Researcher: The target is a 2Fe-2S ferredoxin-type domain-containing protein from Acidobacteriota.

Target sequence: MSEQTCPPPPVSETSPSQSDLRDLLDPYERLVPIEIVGKPVEVPEKNRLLRCFQYLSLNTISYGDFCWNGDCTNCQVWYHTEGQSKDDDRTGLSCRMDVIEGMVITSMSPFIKLDRITK

Starting minibinder: PHLSRAERMRRLMMRKRMIRRRVERVIREKRPSEVVTTMLEGLLKEALHMKIMREFMAVERKIMRIMRKQ

Predicted starting complex, target first:
Amino acid sequence: MSEQTCPPPPVSETSPSQSDLRDLLDPYERLVPIEIVGKPVEVPEKNRLLRCFQYLSLNTISYGDFCWNGDCTNCQVWYHTEGQSKDDDRTGLSCRMDVIEGMVITSMSPFIKLDRITK
Amino acid sequence: PHLSRAERMRRLMMRKRMIRRRVERVIREKRPSEVVTTMLEGLLKEALHMKIMREFMAVERKIMRIMRKQ
Repeated sequence: MSEQTCPPPPVSETSPSQSDLRDLLDPYERLVPIEIVGKPVEVPEKNRLLRCFQYLSLNTISYGDFCWNGDCTNCQVWYHTEGQSKDDDRTGLSCRMDVIEGMVITSMSPFIKLDRITK
Repeated sequence: PHLSRAERMRRLMMRKRMIRRRVERVIREKRPSEVVTTMLEGLLKEALHMKIMREFMAVERKIMRIMRKQ
């Protein structure tokens, strides 16, 4: 998908997929900016990071080999946040951590495939 | 209250089996859209991996909300 800017208020209730997608996500009021391997994206606040990946690539994440409960490491990411030295990336399991506004994800487990982010 | 750890696990596994069968039946019989099918299958996979009843119930509730719209 070309990068669609998230409209600030939804002006249309059009697609059943939009309503169904919101049931999948935890409640949120806005999208927050993050960077995934050099690509800026916007994802729902107040959600697990792996759920945000699912928001970006529903099919590939939903059918991916993830446990969603921290038992495997297939959802592992490496990242830093504002004010942190980029030389000291942290690691985390995206299924058990919430998205952080402004976080920069520098690499991800190869099990995480995001169709519209070619890296 | 005083359910053993083994009894709690057996109840969780029984509930997982029930929700799996219900979701599979809906997908087979109502043939929801590809988006909805993917959501249900992803949530079912998530639910089947849950080890704590509270977390399983949270995922189950998302599944049931989506299924009611079908």

Modeller: All structures and binding effects here are computed, not measured, and may be mistaken.

Researcher: Does M14R+V35L strengthen the binding of the binder to the target?

Modeller: Yes, predicted binding is much stronger. V35, on the binder's second helix, lies against target S17 and L58. The longer leucine keeps L58, reaches Y63 and hydrogen-bonds to it through its own backbone. Binder position 14, on the first helix, has no lasting contact before or after. Better hydrophobic coverage from leucine is a plausible cause, though the swaps aren't separated. This design becomes the parent.

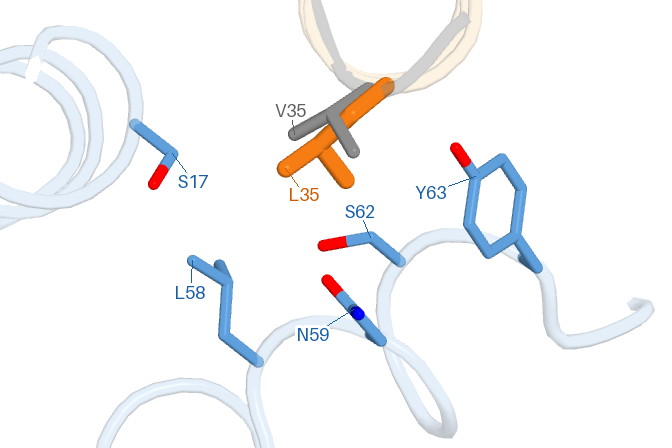
V35L overlaid near target S17, L58 and Y63, with the old side chain gray, the new one orange and target residues blue. Dashes in these pictures mark polar contacts in a single prediction; only those that persist from model to model count as bonds in the text.

Researcher: Is complex formation favoured or disfavoured by M18R+E41H?

Modeller: Strongly disfavoured in the prediction, with no reliable placement of the binder. Neither M18 on its first helix nor E41 on its second holds a steady target contact in the parent, so the contacts don't explain this. The parent stays.

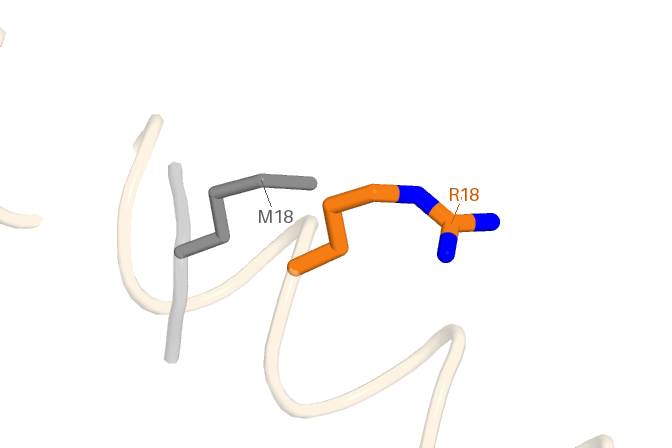
M18R overlaid, with no target residue near enough to draw.

Researcher: How would E46I+H49S change the binder's engagement with the target?

Modeller: It is predicted to weaken engagement greatly, leaving the pose uncertain. On the binder's second helix, E46 forms a salt bridge with target R51 and rests against W68, while H49 touches target N69 and hydrogen-bonds to its backbone. Isoleucine cannot pair with a charge, and serine is probably too short to replace histidine. Neither is kept.

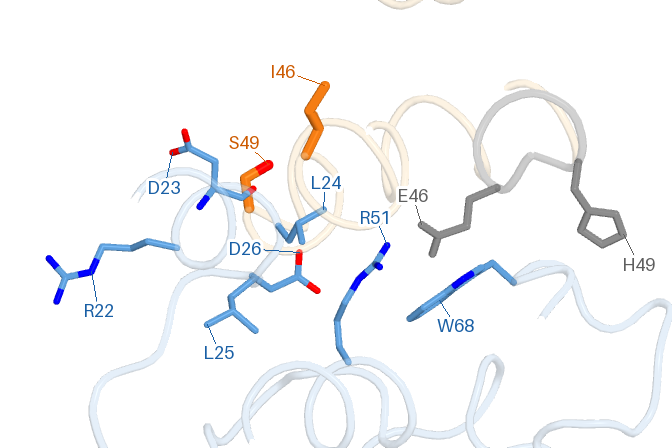
E46I and H49S overlaid near target L24, D26, R51 and W68.

Researcher: Does V36I+T37I+E41H strengthen binding?

Modeller: No, modelled binding gets much weaker. Binder V36 only grazes target D20, whereas I36 meets P16; positions 37 and 41 make no steady contact either way. The binder shifts, and its R15 pairs with target D26 but also nears the like-charged R48. Binder M39 loses target D20, and binder K62 loses L24. The new contacts apparently don't repay those losses, and the parent stands.

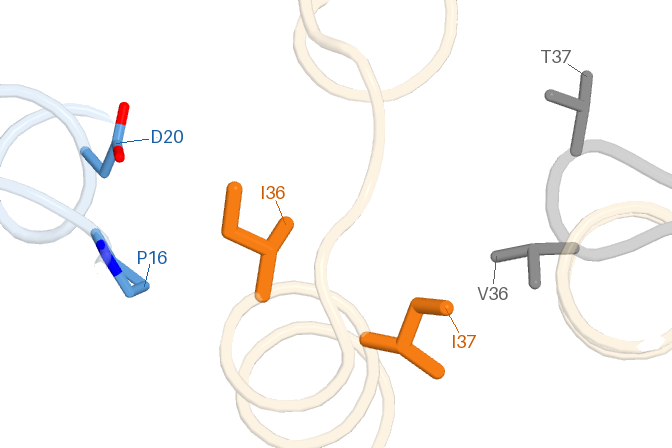
V36I and T37I overlaid near target P16 and D20.

Researcher: Is complex formation favoured or disfavoured by E34V+I66R?

Modeller: Heavily disfavoured, by prediction, and no dependable pose emerges. Binder E34, on the second helix, leans on target Y63, and binder I66, on the third, meets target L24. Valine shortens the reach toward the ring, while arginine puts a charge at a hydrophobic contact. Either could hurt, and both are dropped.

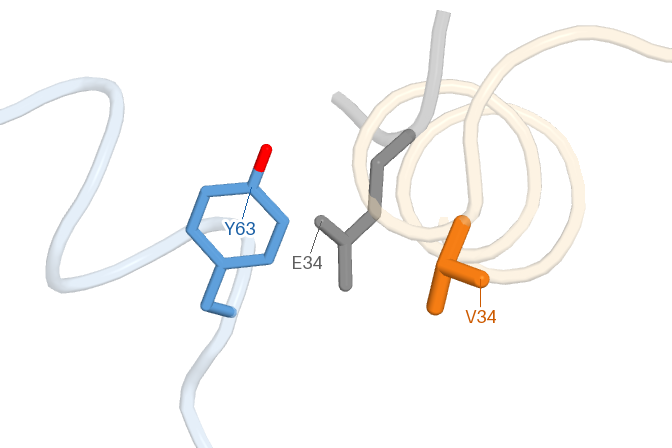
E34V overlaid beside target Y63.

Researcher: How would T38W+M39R+I66M change engagement?

Modeller: Computed engagement falls sharply, with no settled pose. On the binder's second helix, T38 touches target Y63, and M39 nestles among target D20, L24 and L58. Tryptophan may be too bulky, and arginine brings a charge between leucines. Methionine at binder 66 stays hydrophobic for target L24, but its effect can't be separated. The parent remains.

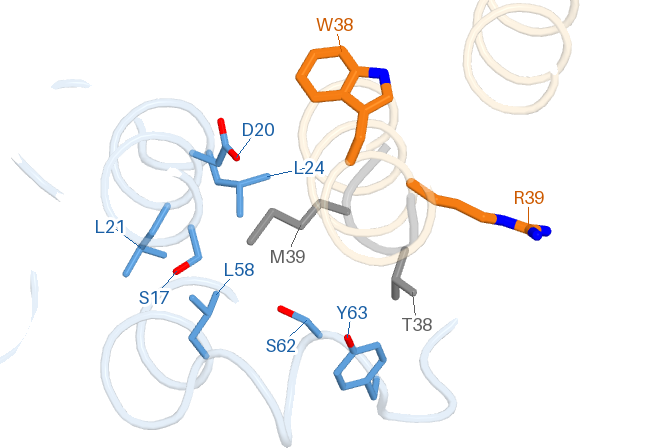
M39R and T38W overlaid near target D20, L24, L58 and Y63.

Researcher: Does T38I+K62V strengthen binding?

Modeller: No, binding is expected to be far weaker, and the pose is unresolved. K62, on the binder's third helix, hydrogen-bonds to the backbone of target L24 and forms a salt bridge with D26, despite the nearby positive R51. A valine side chain can do neither. Isoleucine also removes binder T38's hydroxyl beside target Y63. Neither carries forward.

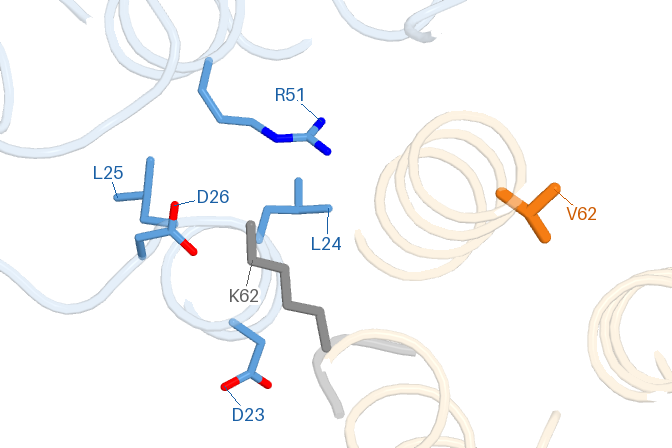
K62V overlaid near target L24, D26 and R51.

Researcher: Is complex formation favoured or disfavoured by E34Y+K62M?

Modeller: The prediction strongly disfavours it and gives no trustworthy pose. Methionine has roughly the reach of binder K62 but lacks the amine for target D26 and the L24 backbone, which suggests length alone isn't enough. Tyrosine at binder 34 could also crowd target Y63. The parent is unchanged.

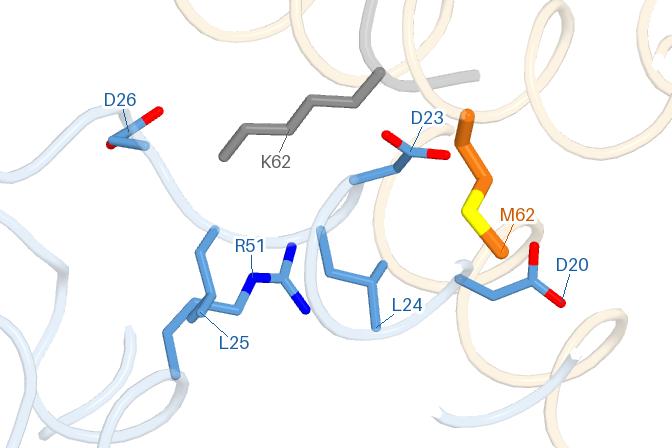
K62M overlaid near target L24, D26 and R51.

Researcher: How would E46R+R65K+I66F change engagement?

Modeller: It weakens predicted engagement severely, and the binder finds no clear position. Arginine at binder 46 would turn the attraction to target R51 into repulsion. R65, on the binder's third helix, grips target D23 by a salt bridge and a hydrogen bond to its backbone; lysine keeps the charge with fewer bonding options. Phenylalanine adds bulk at target L24. The charge reversal is the likeliest culprit, but all are discarded.

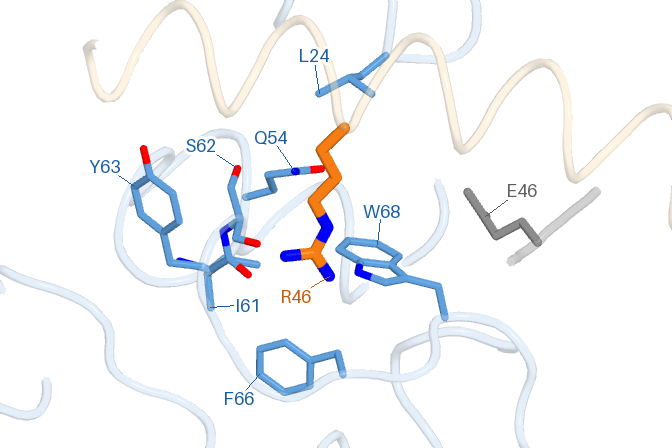
E46R overlaid near target Q54, F66 and W68.

Researcher: Does E34L+L35V strengthen binding?

Modeller: No, computed binding drops steeply, without a credible pose. Binder E34 and L35 both touch target Y63, and L35 also covers L58. Returning to valine fits the idea that position 35 needs leucine's reach, but the loss of glutamate at 34 clouds the test. The parent keeps its place.

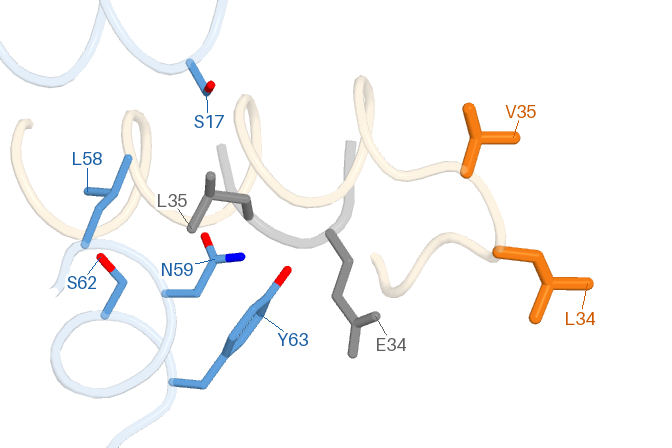
L35V and E34L overlaid near target L58 and Y63.

Researcher: Is complex formation favoured or disfavoured by L35M+E46G?

Modeller: Greatly disfavoured in the model, which cannot place the binder with confidence. Methionine might still cover target L58 and Y63. Glycine, however, removes the binder side chain that meets target R51 and W68, and it tends to loosen helices, so it is the more suspect swap. Neither is retained.

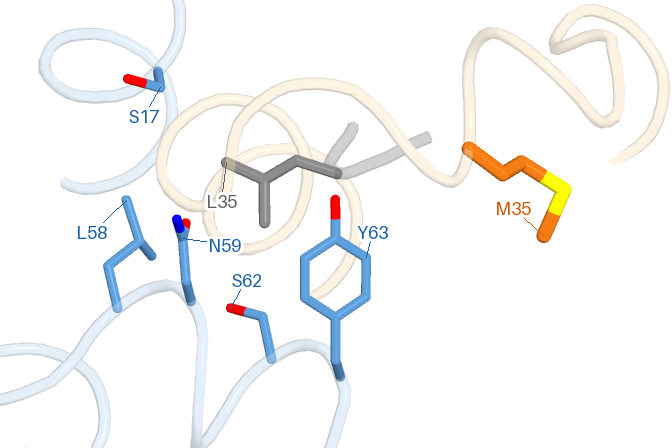
L35M overlaid near target L58 and Y63.

Researcher: How would E34D+M39R+G42V change engagement?

Modeller: Engagement is predicted to be much weaker, with the pose in doubt. Aspartate shortens binder 34 beside target Y63, and arginine again replaces the methionine lying against target L24 and L58. G42, on the binder's second helix, just brushes target W68, and a branched valine may keep that helix from sitting close. The parent holds.

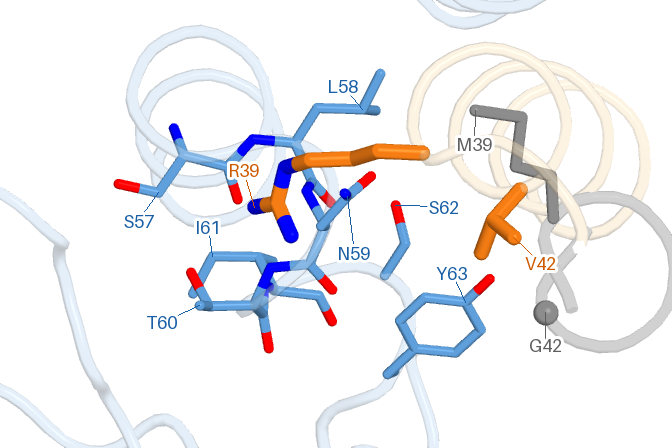
M39R and G42V overlaid near target L58, S62 and Y63.

Researcher: Does E34D+T38N+K45L strengthen binding?

Modeller: No, predicted binding is far weaker, and no convincing complex forms. Aspartate and asparagine alter binder side chains that touch target Y63, each offering less hydrocarbon to its ring. K45, on the binder's second helix, lies along target C67, and leucine is shorter and uncharged. The blame can't be divided, and none is kept.

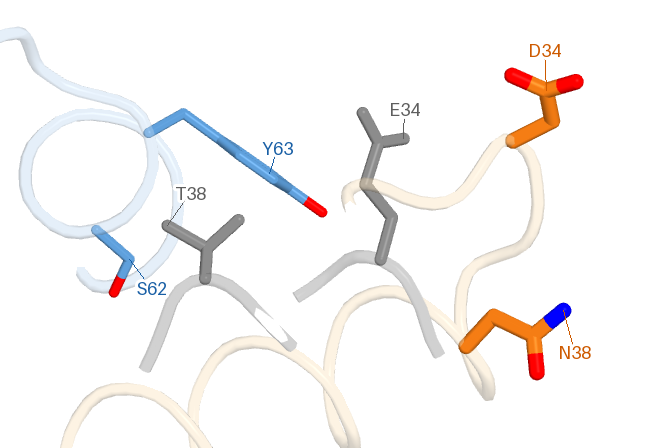
T38N and E34D overlaid near target S62 and Y63.

Researcher: Is complex formation favoured or disfavoured by E46K+R65G+Q70N?

Modeller: Markedly disfavoured in the calculation, with no secure pose. Lysine at binder 46 would face the positive target R51, and glycine at 65 gives up the salt bridge to target D23. The binder's terminal Q70 hardly reaches target D20, so shortening it probably matters less. The parent continues.

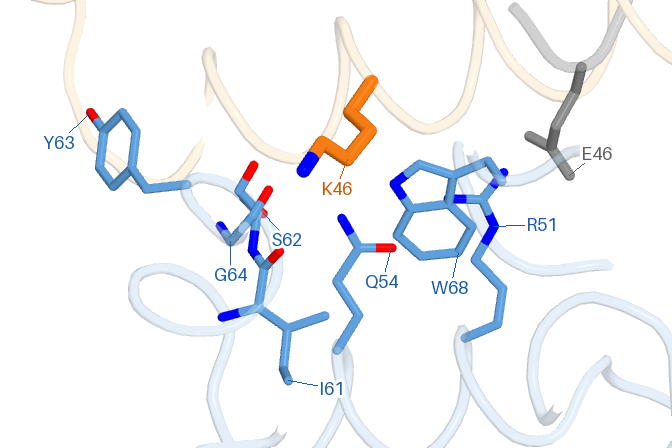
E46K overlaid near target R51, Q54 and W68.

Researcher: How would K45N+H49Y change engagement?

Modeller: It greatly weakens modelled engagement and leaves the placement unclear. Binder K45 and H49 meet a target loop at C67 and N69. Asparagine may fall short of C67, while the larger tyrosine may not reproduce histidine's hydrogen bond to the N69 backbone. Both are set aside.

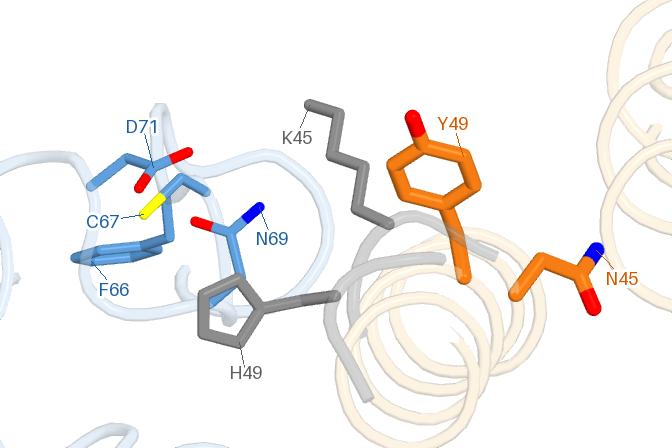
H49Y and K45N overlaid near target C67, N69 and D71.

Researcher: Does T37I+E41H+M67I strengthen binding?

Modeller: Yes, predicted binding is much stronger, and this becomes the parent. Previously without steady contacts, binder 41 now sets a histidine against target Y63, and binder 37 skims that ring. Position 67, on the binder's third helix, stays out of contact. The pose shifts: binder E34 and L35 leave Y63, L35 gains target D20, and binder T38 gains L58 and N59.

Ring-to-ring contact may help, yet E41H fares badly with M18R, and T37I+E41H fares badly with V36I. The gain seems to depend on the combination, and the contacts don't reveal what M67I contributes.

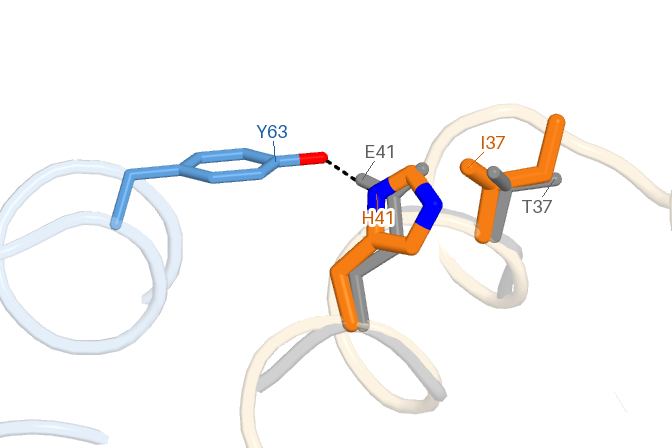
E41H and T37I overlaid beside target Y63.

Researcher: Is complex formation favoured or disfavoured by G42Q+K62H?

Modeller: Strongly disfavoured, the prediction says. Binder G42 scarcely meets target Q54 and S62, whereas glutamine hydrogen-bonds to R51 and Q54 and touches S62 and W68. Histidine at binder 62 keeps the bond to the target L24 backbone and meets L25, but loses the D26 salt bridge. Binder L35, M39 and I66 gain target L24, while contacts with target S17, D20 and N59 are lost. The missing charge pair or the altered seating may outweigh the new bonds. The parent stays.

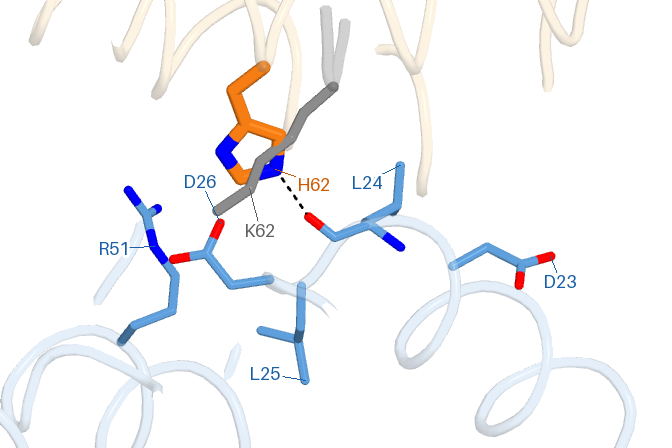
K62H near target L24, L25, D26 and R51.

Researcher: How would T38L+K51R change engagement?

Modeller: Expected engagement is much weaker, with no reliable pose. Binder T38 now fits among target L58, N59 and Y63, where leucine may be too large. K51, in a binder loop, forms a salt bridge with target D71; arginine keeps the charge but changes the geometry. Neither is adopted.

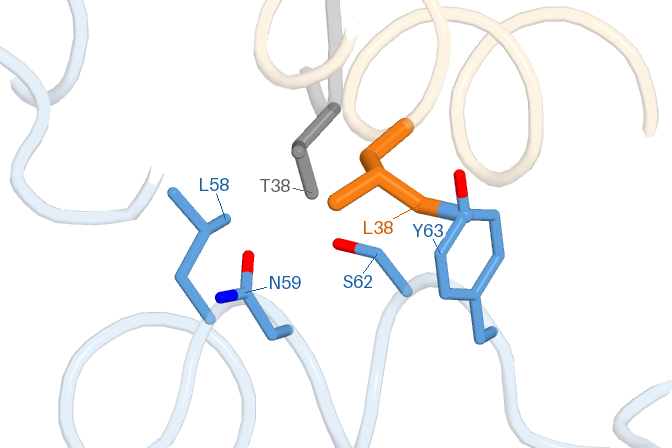
T38L near target L58, N59 and Y63.

Researcher: Which design is best overall, and what does this target want?

Modeller: The best carries M14R+V35L+T37I+E41H+M67I. It has a confidently modelled interface and is predicted to bind far better than the start.

Final sequence: PHLSRAERMRRLMRRKRMIRRRVERVIREKRPSELVITMLHGLLKEALHMKIMREFMAVERKIMRIIRKQ

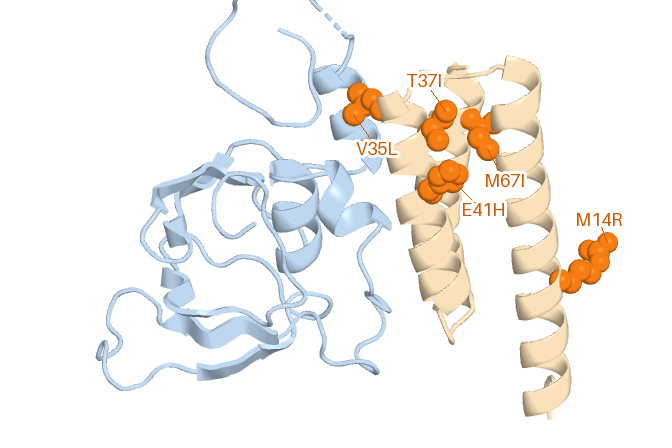
The final complex, with the target pale blue, the binder pale orange and side chains that differ from the start as orange spheres.

Modeller: The predictions favour a hydrophobic face on the binder's second helix: L35 and M39 at target L58, L43 at L24, a compact T38 near N59, and H41 against Y63. Binder K45, H49 and M50 line the target loop from G64 to N69.

Around that, they favour complementary charges. Binder E46 and E55 pair with target R51 and R96, binder K51 with target D71, binder K62 with target D26, and binder R65 and K69 with target D23.

They argue against removing or reversing the acid at binder 46, losing the lysine at 62, putting arginine at 39, or replacing the threonine at 38 or the glycine at 42. Every design changes several residues together, so these preferences are inferences, and extra contacts alone don't guarantee better predicted binding.